# Reading a minibinder interface on a phage MuF domain

How can a small helical protein cover greasy side chains while satisfying the charges and backbone groups around them? That is the problem posed by this site on a phage MuF C-terminal domain-containing protein from Pseudomonadota.

Target sequence: MRAEELTLELVEWVRDAGMAGEIPKERLRGYVSIGRFSPEMLAILQCNDLELRTTIAVLEKMLFDHAISPKHLYGLNGLICQPEKVFKSKTRPETSVVVMTIETLRELPIVVPIELNKTMAVGKAPVHWVSSAYAKDEPEALIRWEKEGLLLWKHR

Starting binder, 63 residues: SKERERILKKASDLLEKFARGGGSREEVEEVQRELYKLQKETDDPDAESYIMLLYRALTKALQ

In silico complex, binder last:
Amino acid sequence: MRAEELTLELVEWVRDAGMAGEIPKERLRGYVSIGRFSPEMLAILQCNDLELRTTIAVLEKMLFDHAISPKHLYGLNGLICQPEKVFKSKTRPETSVVVMTIETLRELPIVVPIELNKTMAVGKAPVHWVSSAYAKDEPEALIRWEKEGLLLWKHR
Amino acid sequence: SKERERILKKASDLLEKFARGGGSREEVEEVQRELYKLQKETDDPDAESYIMLLYRALTKALQ
């Protein structure tokens, strides 16, 4: 199954169709290619150079459930690749990270959970799976994550 | 802008009206059209996000 590229046109369509209640359920399963990690981000994560992937459904959730701005959404690869901090996932520490970006939204830090090296189908190349992006409502949780030893990297 | 402030206040006032047991579908649909237009014209990510939060709150008020 081929992924659509994450473009301004796609983000605007998801917003417009989503506001009208008109996104077909089958379309929601469609894959979206966000891009690839920068060389700097690959070095931070020590991971394979793979496609960053999500779905139309996740884009809709980010826009409507999490109120991520369309501007931040179509620039999502850029946000991911300019981290302020990177955490190991508390619930899936062996395979997933949470990227805290340098940008904020409504004065809250933007966080992006990513499952690294995810196998999408037998015999297919894995991807880095972006499951969400949101403005972290309880920023003190990020401080607790550091105290729990989950911090992998921080911007100096 | 004065137009943005007017639309945002209109949305907030309508949500308060629903909290008091008032409000109508017609009022929500009018305000949601204005919020949609405003979001398409706005370049500020924080403003885009606040507009979407209001849009969603109005949808939930009808449910």

All structures and binding outcomes here are computer predictions, not measurements. Each variant is built from, and compared with, the current lead, initially the starting binder. Mutated positions always belong to the binder.

## 1. Position 49

Problem: In helix 3, S49 hydrogen-bonds to target R106 and the A67 backbone, and rests against L105. What does S to D at position 49 do?

Solution: It is predicted to impair binding severely, and no reliable pose emerges. Aspartate may be unable to replace the hydroxyl as a hydrogen-bond donor.

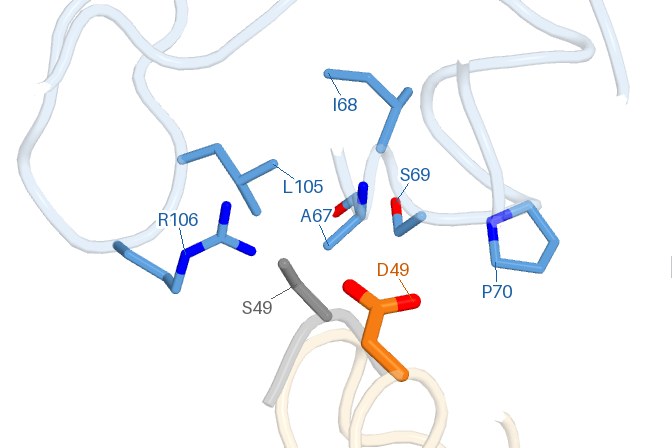
S to D at position 49 near target A67, L105 and R106, with the old side chain gray, the new orange and the target blue. Only one of the repeated predictions is pictured each time, with dashes for its possible hydrogen bonds; the discussion ignores those that don't recur across predictions.

## 2. Position 52

Problem: Helix 3's M52 nestles against target M19, F64 and A67. How does M to L at position 52 fare?

Solution: The predicted effect is negative. L52 gains target R15 and P70 but loses A67, and binder S49 loses its backbone hydrogen bond. Flexible methionine probably fits better.

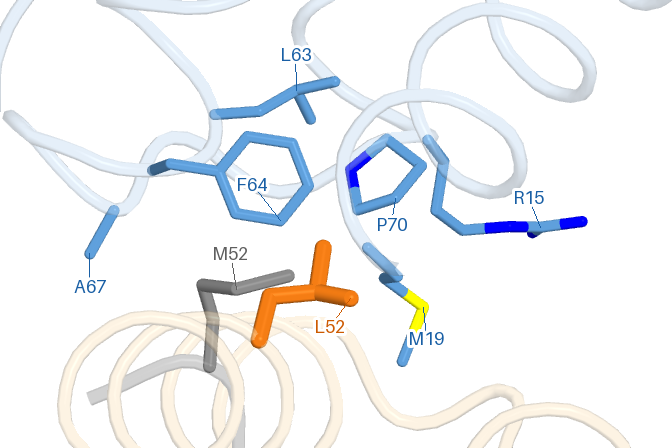
M to L at position 52, near target M19, F64 and A67.

## 3. Positions 45 and 46

Problem: Early in helix 3, P45 touches target H72 and D46 hydrogen-bonds to the R106 backbone. What follows from P to I at position 45 and D to E at position 46?

Solution: Predicted binding is about the same, so the lead stays. The pose shifts, I45 meets target S69 and K71, and E46 keeps the bond. Binder E48 gains a salt bridge to target R15, perhaps offsetting the loss of S49's backbone bond.

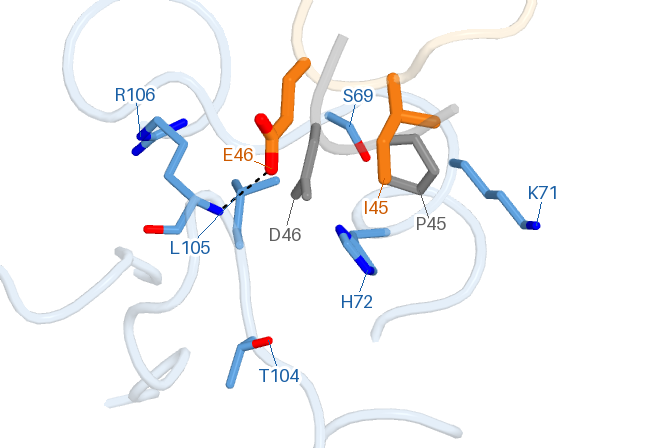
P to I at position 45 and D to E at position 46, near target K71, H72 and R106.

## 4. Positions 39 and 56

Problem: Helix 2's Q39 grazes target R15, M19 and P70, while helix 3's R56 hydrogen-bonds to the D65 backbone. What about Q to L at position 39 and R to Q at position 56?

Solution: The pair is expected to help and becomes the current lead. L39 settles against target R15 and M19, and Q56 against F64. Better nonpolar coverage may explain this, though neither mutation is isolated.

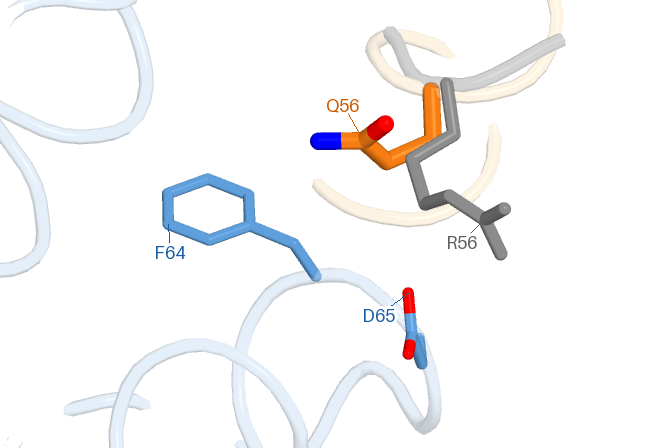
R to Q at position 56, near target F64 and D65.

## 5. Positions 39 and 55

Problem: L39 covers target R15 and M19, and helix 3's Y55 lies against M19, hydrogen-bonding to its backbone. How do L to V at position 39 and Y to D at position 55 compare?

Solution: This variant is expected to be a weaker binder. V39 only brushes target R15, and D55 touches M19 without the bond. Both side chains may be too short.

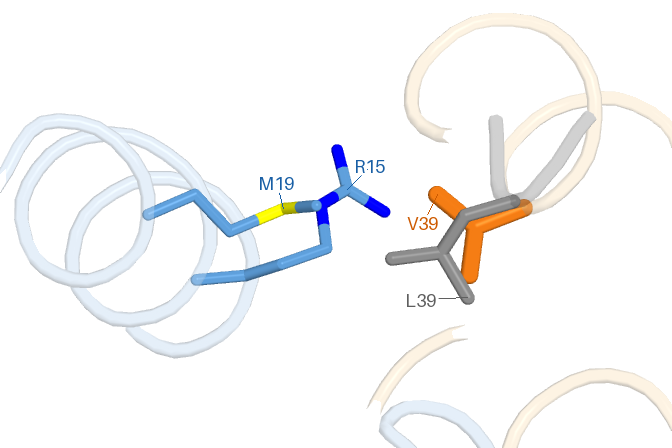
L to V at position 39, near target R15 and M19.

## 6. Positions 39 and 48

Problem: L39 meets target R15 and M19, while helix 3's E48 touches P70 and hydrogen-bonds to S69 and the K71 backbone. What comes of L to Y at position 39 and E to P at position 48?

Solution: The predicted effect is strongly negative, leaving the pose uncertain. Tyrosine could crowd the interface, or proline could distort the helix.

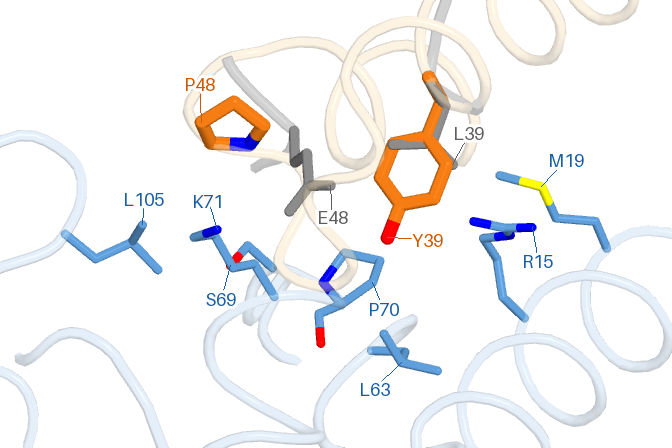
L to Y at position 39 and E to P at position 48, overlaid on the lead's pose near target M19 and S69.

## 7. Positions 52 and 56

Problem: M52 contacts target M19, L63, F64 and A67, and Q56 contacts F64. What do M to F at position 52 and Q to L at position 56 bring?

Solution: They are expected to hurt. Both keep their partners and F52 adds target R15, but binder Y55 loses its hydrogen bond. The rigid ring may nudge its neighbours, although L56 could also contribute.

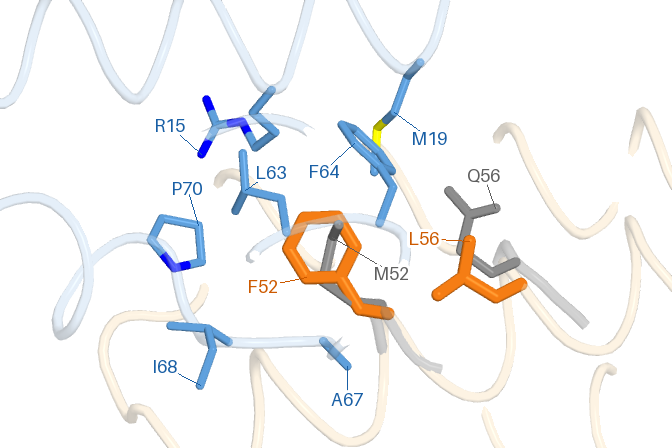
M to F at position 52 and Q to L at position 56, near target M19 and F64.

## 8. Positions 43 and 56

Problem: Loop residue D43 forms a salt bridge with target K71, and Q56 leans on F64. What happens with D to S at position 43 and Q to E at position 56?

Solution: The pair is predicted to improve binding and takes the lead. The contacts do not explain why: S43 hardly reaches target K71, and E56, still on F64, sits near the like-charged D65.

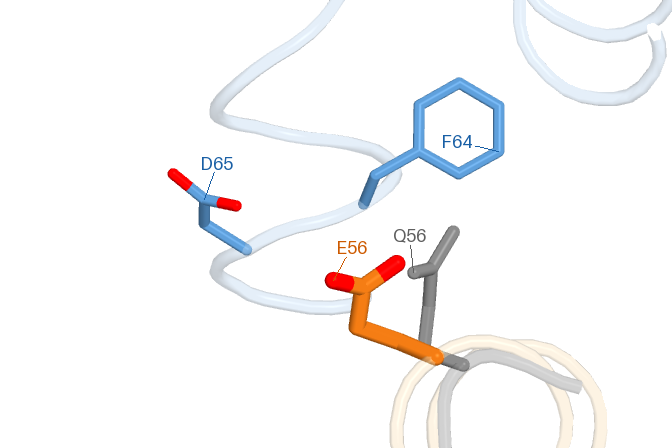
Q to E at position 56, near target F64 and D65.

## 9. Positions 48 and 53

Problem: E48 hydrogen-bonds to target S69 and the K71 backbone, and helix 3's L53 touches A67 and R106. What results from E to N at position 48 and L to M at position 53?

Solution: This variant is expected to be a stronger binder and is carried forward. N48 merely touches target S69, M53 keeps only R106, and binder S49 now packs against target A67. Closer seating of S49 might outweigh the lost bonds.

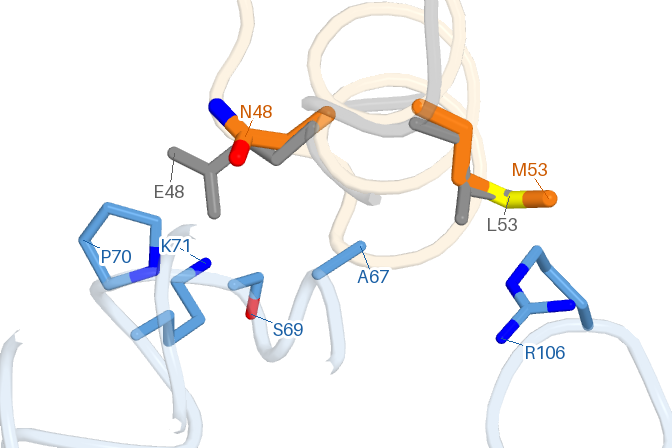
E to N at position 48 and L to M at position 53, near target A67, S69 and R106.

## 10. Position 56

Problem: E56 rests on target F64. What does E to Q at position 56 do?

Solution: The predicted effect is positive, giving a new lead. Q56 keeps target F64, and binder P45 regains contact with K71. A neutral amide probably suits the vicinity of target D65, which suggests that S43 drove the gain in variant 8.

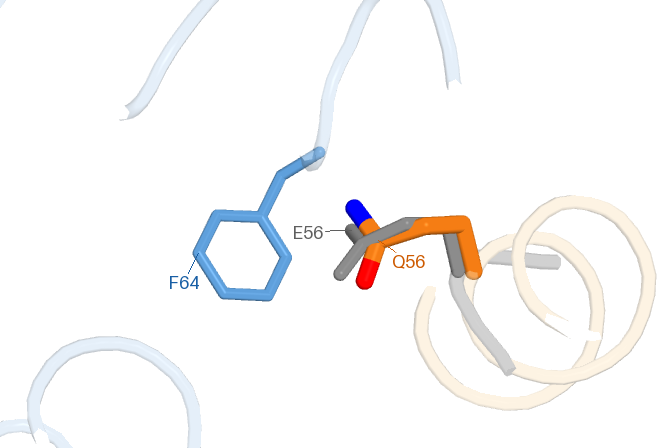
E to Q at position 56, beside target F64.

## 11. Positions 36 and 39

Problem: Helix 2's Y36 hydrogen-bonds to target D16 and, like L39, covers M19. How do Y to M at position 36 and L to F at position 39 fare?

Solution: They are expected to hurt badly, and no dependable pose remains. Methionine cannot supply the hydroxyl's bond, and F39 may be too bulky.

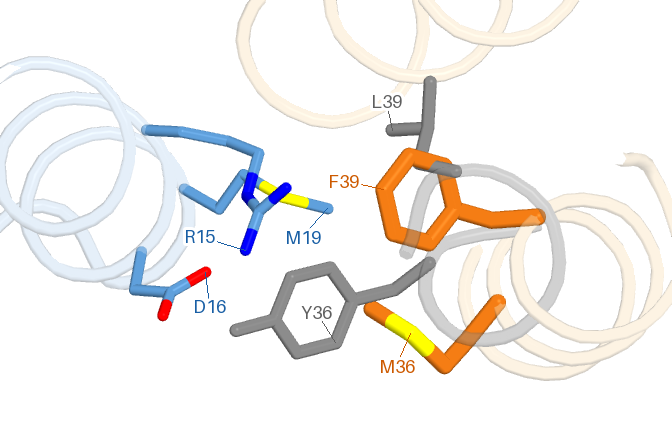
Y to M at position 36 and L to F at position 39, near target D16 and M19.

## 12. Positions 43 and 50

Problem: S43 skims target K71, and helix 3's Y50 lies against R106. What about S to M at position 43 and Y to H at position 50?

Solution: Expect a far weaker binder, with no trustworthy pose. Histidine may cradle arginine less well, though methionine in the loop could equally be responsible.

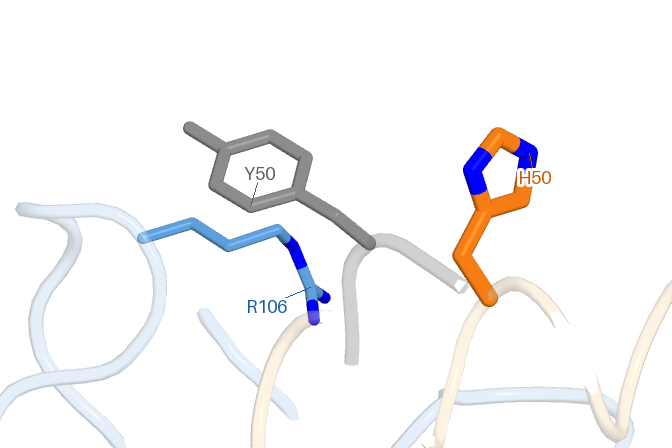
Y to H at position 50, beside target R106.

## 13. Position 46

Problem: D46 hydrogen-bonds to the target's R106 backbone. What does D to E at position 46 do alone?

Solution: It is predicted to impair binding. E46 keeps the bond and reaches target L105, but binder S49 stops packing against R106. The extra length may disturb this spot, a cost that I45 or the different background could have masked in variant 3.

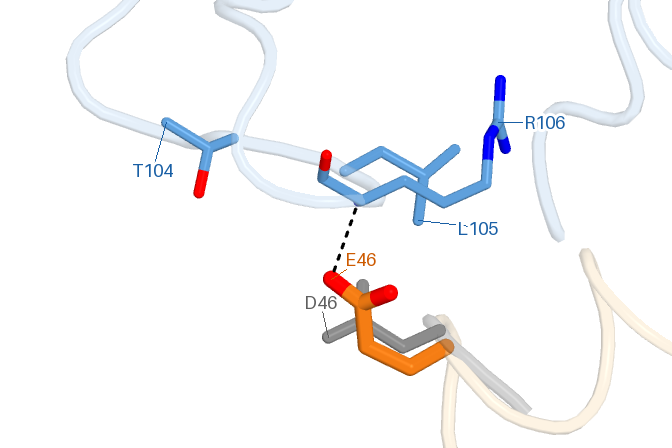
D to E at position 46, near target L105 and R106.

## 14. Positions 36 and 46

Problem: Y36 hydrogen-bonds to target D16, and D46 to the R106 backbone. What follows from Y to F at position 36 and D to L at position 46?

Solution: The predicted effect is sharply negative, and the model cannot place the binder reliably. Neither new side chain can hydrogen-bond, so either loss may matter.

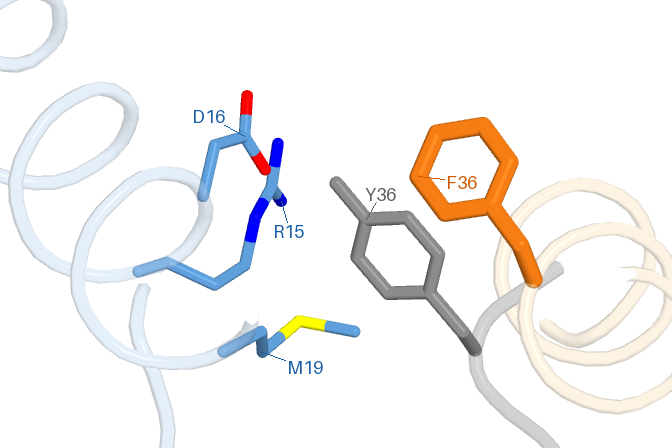
Y to F at position 36, near target D16 and M19.

## 15. Positions 45 and 49

Problem: P45 touches target K71 and H72, while S49 bonds to A67 and R106. What comes of P to F at position 45 and S to N at position 49?

Solution: Together they are expected to hurt greatly, leaving no convincing pose. Both are larger, and either might disrupt the fit.

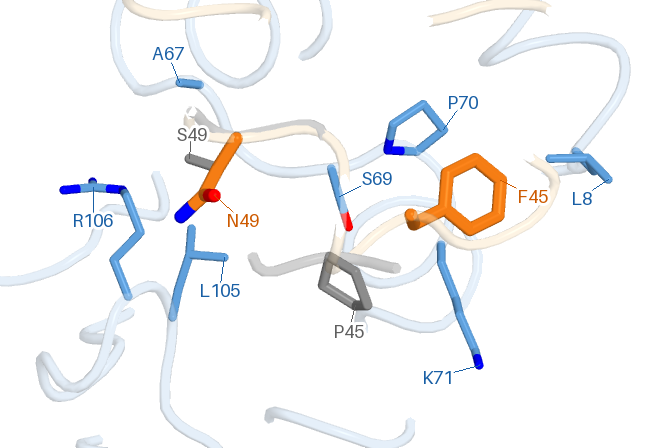
P to F at position 45 and S to N at position 49, overlaid on the lead's pose near target A67, K71 and R106.

## 16. Position 45

Problem: With P45 against target K71 and H72, what does P to F at position 45 do alone?

Solution: It is predicted to impair binding drastically, again without a reliable pose. This suffices to explain variant 15, leaving N49 unjudged. Since isoleucine was tolerated in variant 3, ring bulk is a likelier cause than losing proline.

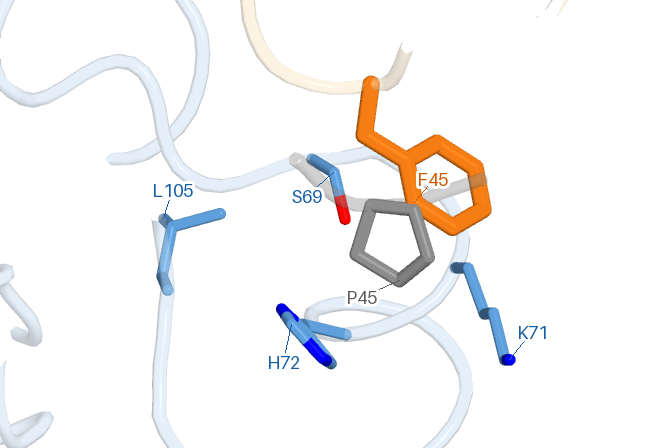
P to F at position 45, near target K71 and H72.

## 17. Positions 49 and 56

Problem: S49 bonds to target A67 and R106, and Q56 touches F64. How do S to F at position 49 and Q to E at position 56 compare?

Solution: The variant is expected to be a weaker binder. F49 fits against target A67, L105 and R106 without either hydrogen bond, so size alone is not prohibitive. E56 keeps F64 but, given variant 10, probably shares the blame.

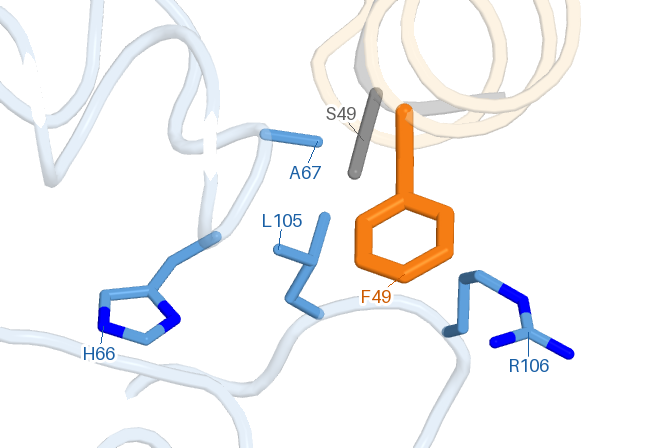
S to F at position 49, near target A67, L105 and R106.

## 18. Positions 46 and 49

Problem: D46 and S49 both hydrogen-bond to target R106. What happens with D to R at position 46 and S to K at position 49?

Solution: The predicted effect is heavily negative, with the pose unresolved. Two positive charges beside the target's arginine plausibly repel it.

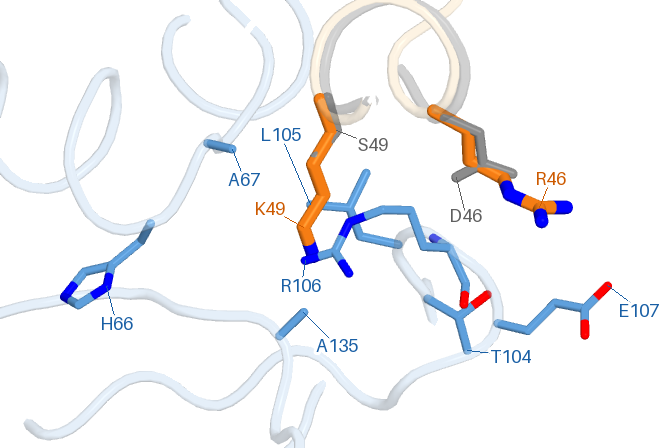
D to R at position 46 and S to K at position 49, overlaid on the lead's pose near target A67 and R106.

## What the predictions favor

Variant 10 is the best overall, carrying L39, S43, N48, M53 and Q56. It has a confidently modelled interface and is expected to be a far stronger binder than the start.

Final sequence: SKERERILKKASDLLEKFARGGGSREEVEEVQRELYKLLKETSDPDANSYIMMLYQALTKALQ

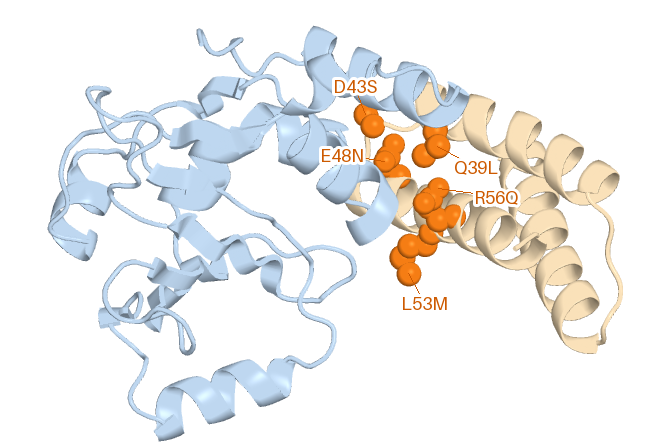
The final complex, with the target pale blue, the binder pale orange and mutated side chains as orange spheres.

Around target M19 and F64, the predictions favor moderately sized nonpolar side chains, binder L39 and M52, flanked by Y55 and neutral Q56. Binder Y36 adds a hydroxyl for target D16.

Around target A67 and R106, they favor short hydrogen-bonding residues, binder D46 and S49, with Y50 and M53 against the arginine. Compact P45 suits target K71 and H72. Support for binder S43, N48 and M53 comes only from paired mutations.

The predictions disfavor phenylalanine at binder position 45, aspartate at 49, leucine at 52 and glutamate at 46 or 56. Paired mutations also caution against rings at 39, losing the hydroxyl at 36 and placing positive charges beside target R106.